# Minibinder design against an MmcQ/YjbR family protein

The target is an MmcQ/YjbR family DNA-binding protein from Actinomadura, or possibly one domain of it: MGGLDDVRRTLLALPDTEEVPGRNGHTYFRTSGTIFTWVTEDERKAMVKAMRAEQSALVAEAPEIYEPGYSSGRFGWVVVHLAKVPADELAELLNEAWRLTHRPPRQR

The starting design is a 92-residue minibinder: QEEEEREERAFRFLRRLRIIERLEVIIALFARIRRIIRRFRRRVRGASPRERIRALIQLIKRIRRILRAIAQELKELAKEKREEEREEEEER

Backbone model:
Amino acid sequence: MGGLDDVRRTLLALPDTEEVPGRNGHTYFRTSGTIFTWVTEDERKAMVKAMRAEQSALVAEAPEIYEPGYSSGRFGWVVVHLAKVPADELAELLNEAWRLTHRPPRQR
Amino acid sequence: QEEEEREERAFRFLRRLRIIERLEVIIALFARIRRIIRRFRRRVRGASPRERIRALIQLIKRIRRILRAIAQELKELAKEKREEEREEEEER
């Protein structure tokens, strides 16, 4: 049971979520046309979308597991060390990233 | 003279923003405790005694981690307030 497999299992069970072919070897996940998570080629890290306050809270809570990534506007990406993160914490974070990004299709 | 006053207003504004952002982090850490407790309550519903003990140990570990982080954030907040008070005294 590897970190990428855990990410796949969690995310591909969510509505309107797909794995996108990797550029540069990274594995990307998209919902509603927007990338919200990717896993590095070596499968050691995942970049996960979060609110800026949550990004800072996670890093404060467990700096050995979470590092700050890119931040823009309301959002701050969290670098997650997949070998160190408990599985339930990873699942929580991934579900929240999806919730922040997913938009049900408009009726057309 | 005008530039110095403008820089002082900007500095006070940026300090207040940092304090607000730190408070938001503290609030988010408390919200994480609430979420983790709610998840724990769902997880142990119908669980075996062994599963309940395991979940409780994990909950305690996570809460201790979060409380330590809150204490550190409060410590930093207190330092920022002492700096603010010291600077205000120097300006008088």

The site is mostly helical. The target's Ala53, Ser56, Ala57, Leu58 and Ala60 provide an uncharged surface, alongside the acidic Glu54, Glu61, Asp88, Glu89 and Glu92. The binder meets it with two helices, the first contributing Val25, Ala28, Leu29, Arg32, Arg35 and Arg39, and the second Arg62, Arg65, Ile66 and Ala69.

All structures and outcomes here are computed, and none reflects a measured affinity. Each trial makes one or more swaps in the template, the best binder so far, and is compared with it.

## Arginines facing the target's glutamates

Trial 1 makes p.Arg39Lys/p.Arg62Leu/p.Arg65Leu, and the predicted effect is strongly negative. In the template, Arg39 forms a salt bridge with the target's Glu92, Arg62 with Glu61, Glu89 and Glu92, and Arg65 with Glu61 and Glu89. The variant has no reliable docked model. Losing two positive charges over an acidic surface is a likely cause, though the swaps cannot be judged separately.

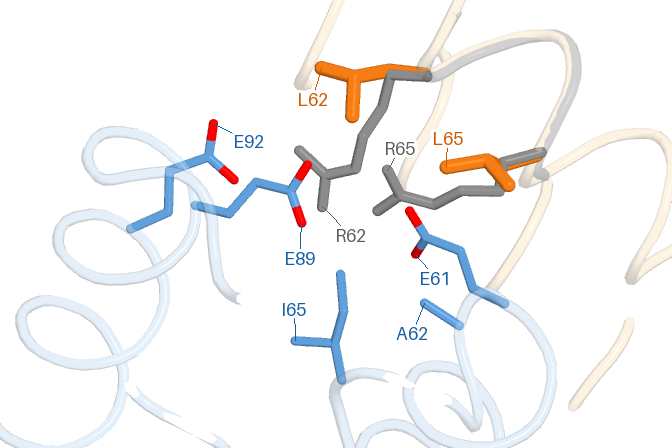
Binder swaps p.Arg62Leu/p.Arg65Leu overlaid on the template's pose near target Glu61, Glu89 and Glu92, with old side chains gray, new ones orange and target residues blue. The close-ups each come from a single predicted structure, whose polar contacts are dashed; the text follows the consensus of the predictions, so the two can differ.

Trial 2, p.Arg65Glu, is predicted to be very harmful. Besides its salt bridges, the binder's Arg65 rests against the target's Glu61 and Ala62. Glutamate would put a negative charge beside Glu61 and Glu89, and repulsion may be why the complex can no longer be modelled with confidence.

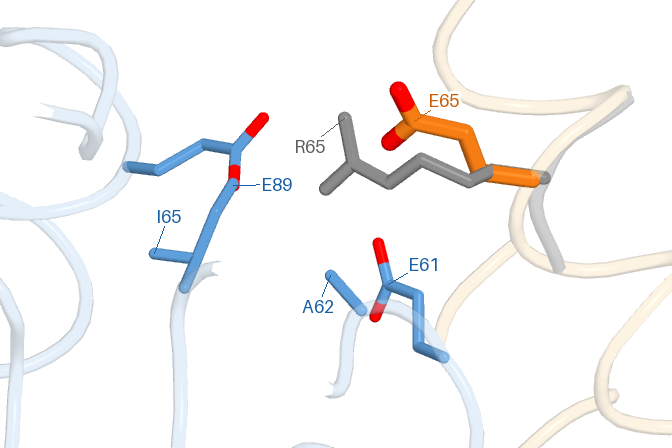
The swap p.Arg65Glu on the template's pose, with target Glu61, Ala62 and Glu89.

In trial 3, p.Arg62Lys ranks far lower. Lysine still lies against the target's Glu89, but it pairs with Asp88 instead of Glu61, Glu89 and Glu92. Charge alone seems insufficient here: arginine's broad guanidinium group can engage several carboxylates in a way that lysine's compact tip does not easily match.

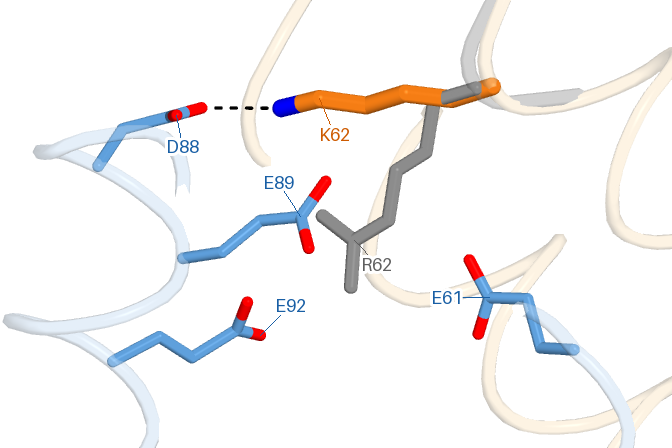
The swap p.Arg62Lys among target Glu61, Asp88, Glu89 and Glu92.

## Around the target's alanines

The predicted effect of p.Arg32Tyr/p.Ala69Pro/p.Glu73Lys, trial 4, is sharply negative. The template's Arg32 lies against the target's Glu54 and Leu58 and forms salt bridges with Glu54 and Glu61. Its Ala69 sits on the target's Ala60, which Glu73 only grazes. Tyrosine gives up the charge pairs and proline tends to disrupt a helix, so either could account for the lack of a dependable pose.

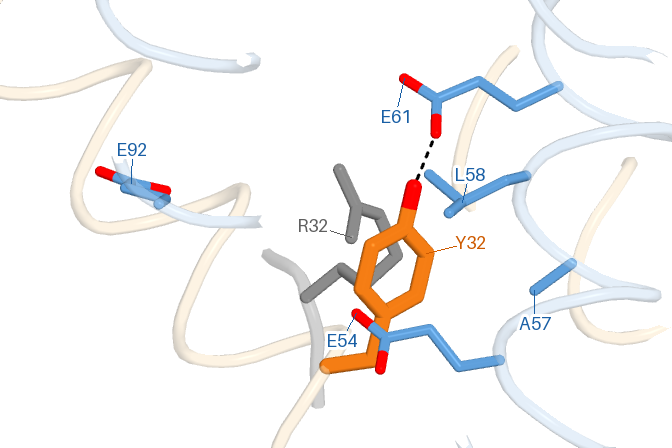
The swap p.Arg32Tyr with target Glu54, Ala57, Leu58 and Glu61.

Trial 5 combines p.Val25Ala/p.Leu29Gly/p.Arg32Leu and is predicted to be highly deleterious. The binder's Val25 normally covers the target's Ser56 and Ala57, and Leu29 also meets Ala57. Shrinking both probably strips away nonpolar contact, while leucine at 32 cannot pair with the glutamates. The docking becomes uncertain, and no single swap can be blamed.

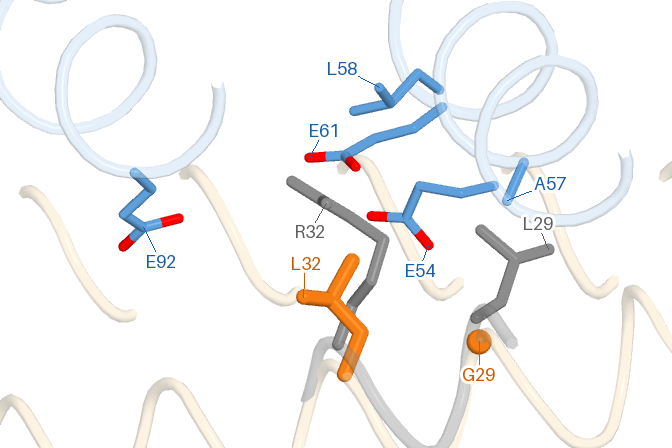
The swaps p.Leu29Gly/p.Arg32Leu on the template's pose, near target Glu54, Ala57, Leu58 and Glu61.

With p.Ala69Val, trial 6 ranks lower. Valine touches the target's Ala60 as alanine does, but the binder's arginines rearrange. Arg32 gains a salt bridge to Glu89, Arg42 gains one to Glu92, and Arg65 hydrogen-bonds to the backbone of Glu61. Meanwhile Arg62 loses its bridge to Glu92 and its packing on Glu89, and Arg65 loses its bridge to Glu61. These mixed changes do not clearly explain the result, although valine's branching next to the backbone may suit this helix poorly.

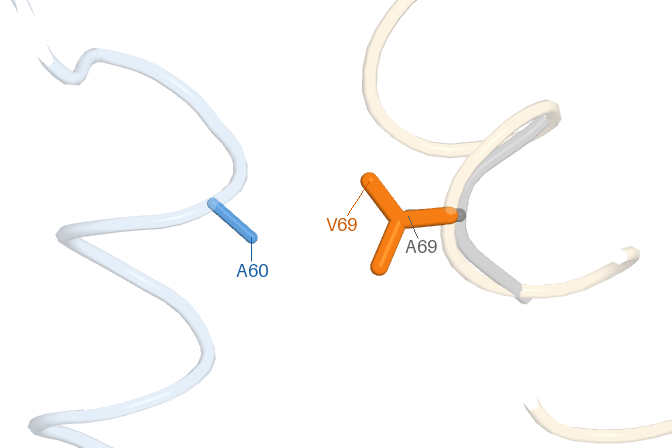
The swap p.Ala69Val beside target Ala60, with the old binder overlaid on the new pose.

Trial 7, p.Leu29Phe/p.Arg32Tyr/p.Ala69Val, ranks much lower. It places aromatic rings where the binder meets the target's Ala57, Glu54 and Leu58, and no trustworthy pose emerges. Crowding and the loss of Arg32's salt bridges may add to the cost already seen for valine at 69.

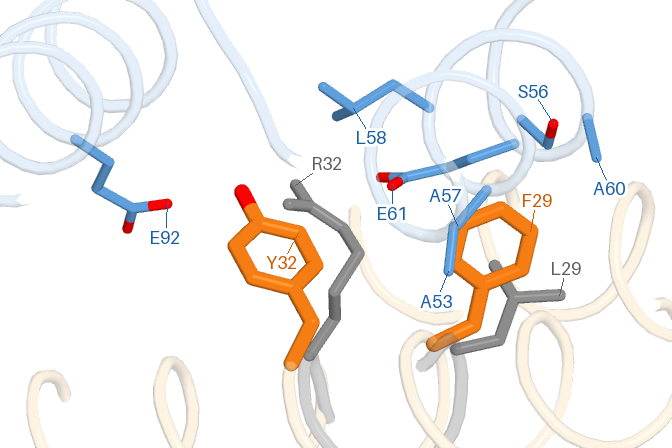
The swaps p.Leu29Phe/p.Arg32Tyr on the template's pose, near target Ala57, Leu58 and Glu61.

In trial 8, p.Leu29Val alone is predicted to be severely harmful. The side chain stays nonpolar, yet the binder is no longer placed with confidence. Valine is shorter and less favorable in a helix, which suggests that leucine's reach and shape matter for its contact with the target's Ala57.

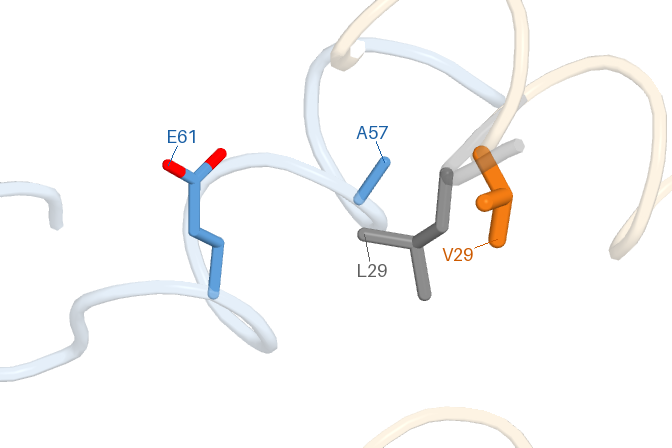
The swap p.Leu29Val on the template's pose, with target Ala57 and Glu61.

Trial 9 introduces p.Ala28Phe, with a large negative predicted effect. The binder's Ala28 sits against the target's Ala53, and two alanines allow helices to approach closely. A phenyl ring may not fit in that arrangement, and no convincing alternative is found.

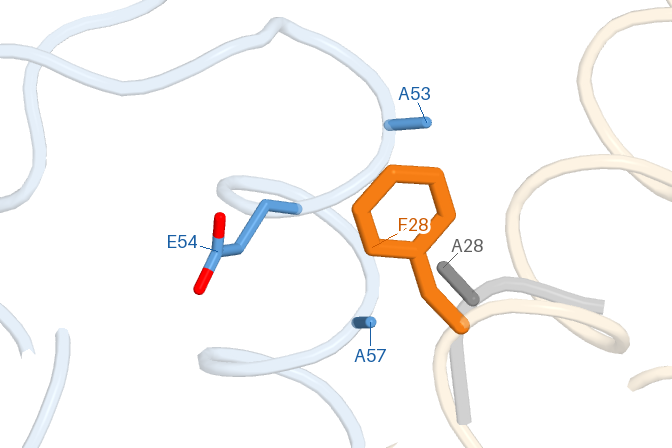
The swap p.Ala28Phe near target Ala53, Glu54 and Ala57.

Trial 10, p.Ala28His, is predicted to be neutral. The binder docks differently, with His28 against the target's Met51 and Leu100 and hydrogen-bonded to Glu96, in place of the contact with Ala53. A ring may again be awkward in the original pose, but this polar one finds other partners. The swap is not kept, and the starting design remains the template.

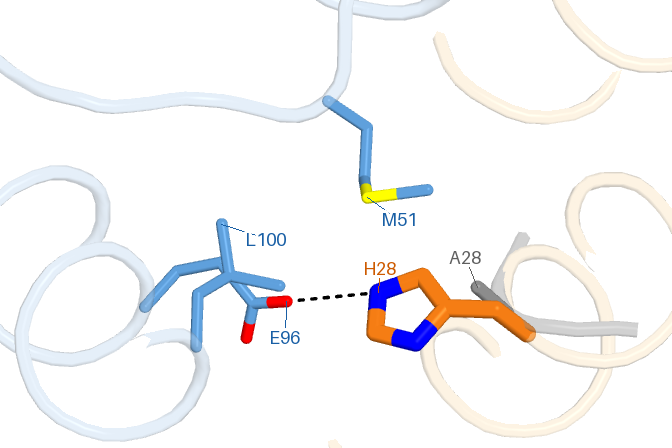
The swap p.Ala28His with target Met51, Glu96 and Leu100, the old binder overlaid on the new pose.

## The acidic surface from Glu54 to Glu92

For p.Arg32Glu, trial 11, the predicted effect is strongly negative. The binder residue that links the target's Glu54 and Glu61 now shares their charge and cannot donate hydrogen bonds to them. That mismatch plausibly explains the absence of a well-defined complex.

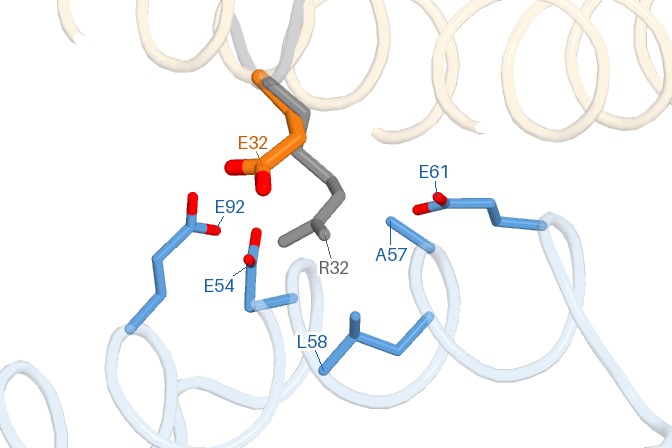
The swap p.Arg32Glu on the template's pose, with target Glu54, Leu58 and Glu61.

Trial 12 makes p.Arg35Lys/p.Ile66Glu/p.Glu73Arg and ranks far lower. In the template, Arg35 pairs with the target's Glu54, Ile66 leans on Glu61, and Glu73 is marginal. The variant's placement is unreliable. A new carboxylate at 66, right beside Glu61, is a reasonable suspect, but it is not tested alone.

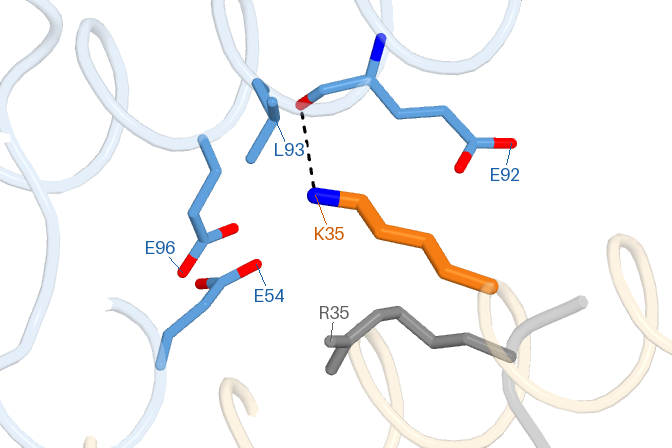
The swap p.Arg35Lys near target Glu54, Glu92, Leu93 and Glu96.

Trial 13, p.Leu14Glu/p.Ala31Arg/p.Ile36His, is predicted to be beneficial. None of the three original residues makes lasting contact with the target, and neither do Glu14 and Arg31. His36, however, forms a hydrogen bond to the target's Glu61. Elsewhere, the binder's Arg32 gains a salt bridge to Glu89 and Arg65 gains one to Glu64. Arg62 gives up its bridge to Glu92 and its packing on Glu89, and Arg65 stops packing on Glu61. The new hydrogen bond may contribute, but the gain belongs to the set, and all three swaps enter the template.

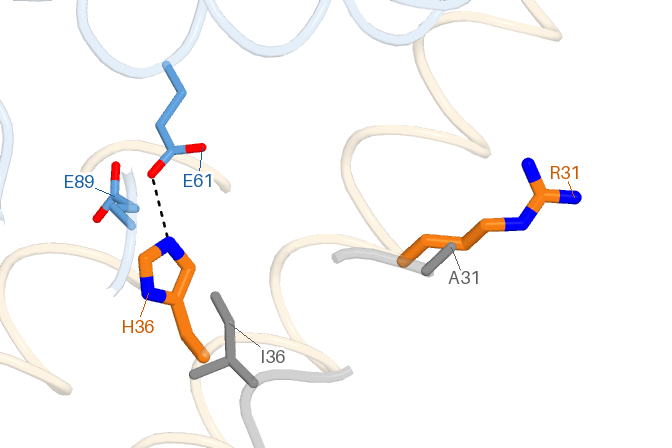
The swaps p.Ala31Arg/p.Ile36His with target Glu61 and Glu89.

In trial 14, p.Arg35Tyr is predicted to be harmless but no better. Tyrosine trades the salt bridge to the target's Glu54 for packing against Glu89 and Glu92. The binder also loses salt bridges from Arg32 to Glu54, Arg39 to Glu92 and Arg43 to Asp88. Contact with the ring apparently offsets these losses. The template keeps Arg35.

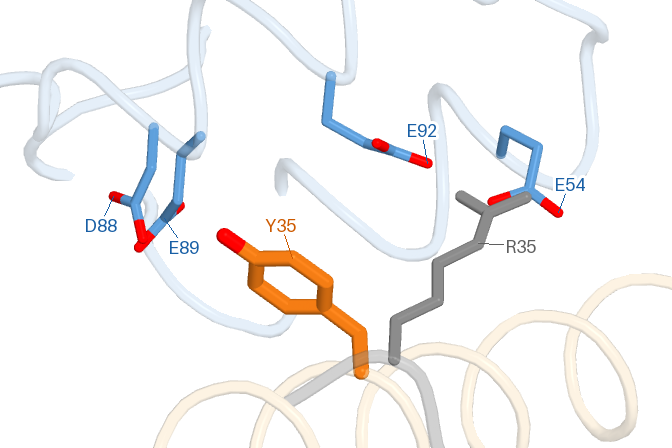
The swap p.Arg35Tyr among target Glu54, Asp88, Glu89 and Glu92.

The combination in trial 15, p.Arg35His/p.Arg62Ile/p.Ile66Asn, is predicted to be very deleterious. It replaces the binder's partner for Glu54 at 35, its link to Glu61 and Glu89 at 62, and its nonpolar contact with Glu61 at 66. No pose can be assigned with confidence. The sensitivity of position 62 in trial 3 points to that swap, without clearing the other two.

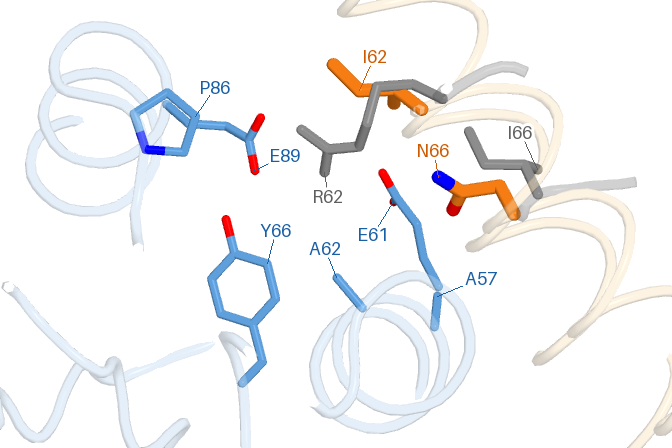
The swaps p.Arg62Ile/p.Ile66Asn on the template's pose, near target Ala57, Glu61 and Glu89.

Trial 16, p.Arg39Leu/p.Ala69Leu/p.Glu84Leu, ranks higher. The binder's Arg39 lies against Glu89 and pairs with Glu92, whereas Leu39 packs across Asp88, Glu89 and Glu92. Ala69 by now only brushes the target's Ala60, while Leu69 rests on both Ala60 and Glu61. Position 84 has no persistent target contact before or after, and the binder's Arg43 gains a salt bridge to Glu89.

Acidic side chains have nonpolar stems that leucine can cover, and at 69 it offers more reach and better helix compatibility than valine. Added packing is therefore a plausible explanation, though no swap is isolated. All three are carried forward.

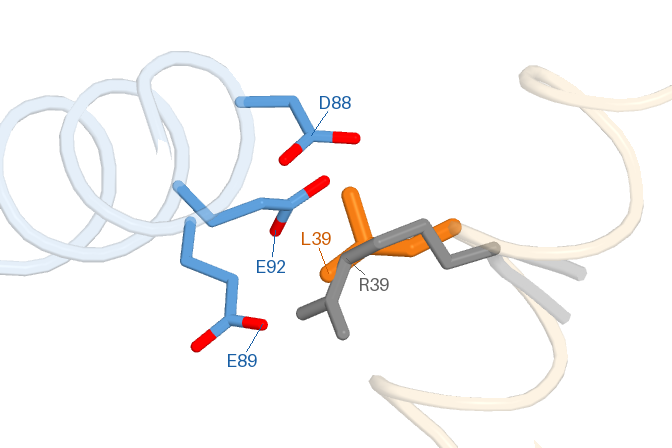
The swap p.Arg39Leu with target Asp88, Glu89 and Glu92.

Trial 17 makes p.Arg32His, and the predicted effect is positive. Arg32 forms salt bridges with the target's Glu54 and Glu61 and touches Leu58. His32 keeps both glutamates as hydrogen-bond partners and packs against Glu54, Ala57 and Leu58. The binder's Arg35 gains packing on Glu92 and Arg62 on Glu61, while Val25 leaves Ser56 and His36 stops packing on Glu61. The compact ring seems to combine polar pairing with a closer fit, so a full positive charge may be unnecessary here. The swap joins the template.

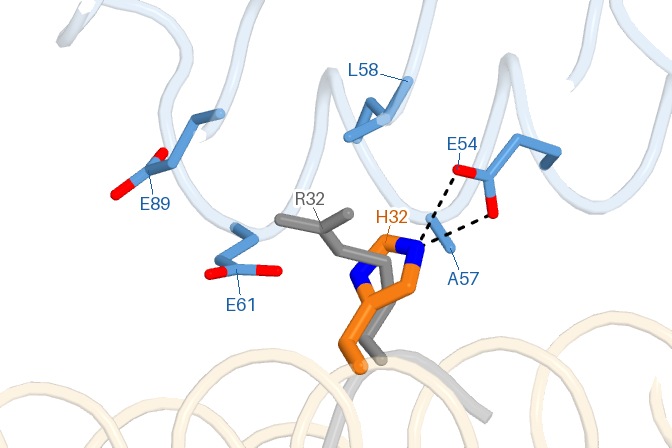
The swap p.Arg32His with target Glu54, Ala57, Leu58 and Glu61.

## The whole interface

The best design is that of trial 17, which carries p.Leu14Glu/p.Ala31Arg/p.Arg32His/p.Ile36His/p.Arg39Leu/p.Ala69Leu/p.Glu84Leu. It ranks far higher than the starting design, and its interface is predicted with confidence.

Its sequence is: QEEEEREERAFRFERRLRIIERLEVIIALFRHIRRHIRLFRRRVRGASPRERIRALIQLIKRIRRILRLIAQELKELAKEKRELEREEEEER

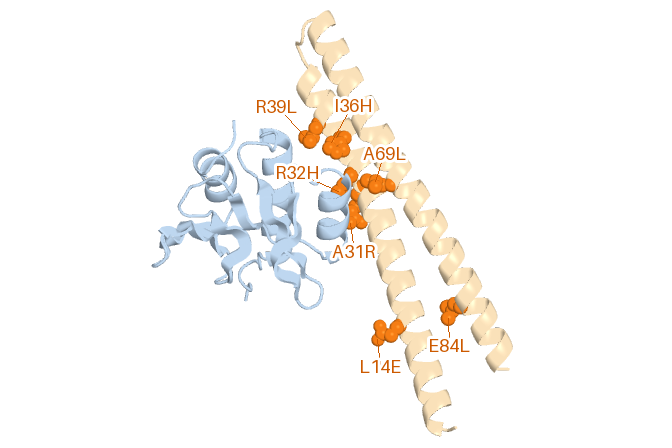
The final complex, with the target pale blue, the binder pale orange and side chains that differ from the start as orange spheres.

The predictions favor close nonpolar contact with the target's alanines, with the binder's Val25 and Ala28 on Ala53, Leu29 on Ala57, and Leu69 on Ala60. The target's Glu61 is the hub, taking hydrogen bonds from His32, His36 and, at its backbone, Arg65, a salt bridge from Arg62, and packing from Arg62, Arg65, Ile66 and Leu69. Position 32 does best with histidine, which reaches both Glu54 and Glu61 while covering Ala57 and Leu58.

Around the target's Asp88, Glu89 and Glu92, the favored arrangement is leucine at binder position 39 with arginines at 38, 42, 43 and 62 supplying salt bridges. Position 35 accepts either arginine, which pairs with Glu54, or tyrosine. Support for His36, Leu39 and Leu69 comes only from combined swaps.

The predictions argue against glutamate at 32 or 65, lysine at 62, valine at 29 or 69, and phenylalanine at 28. Overall, they favor arginines and hydrogen-bond donors facing the target's carboxylates, with nonpolar side chains of the right shape in between.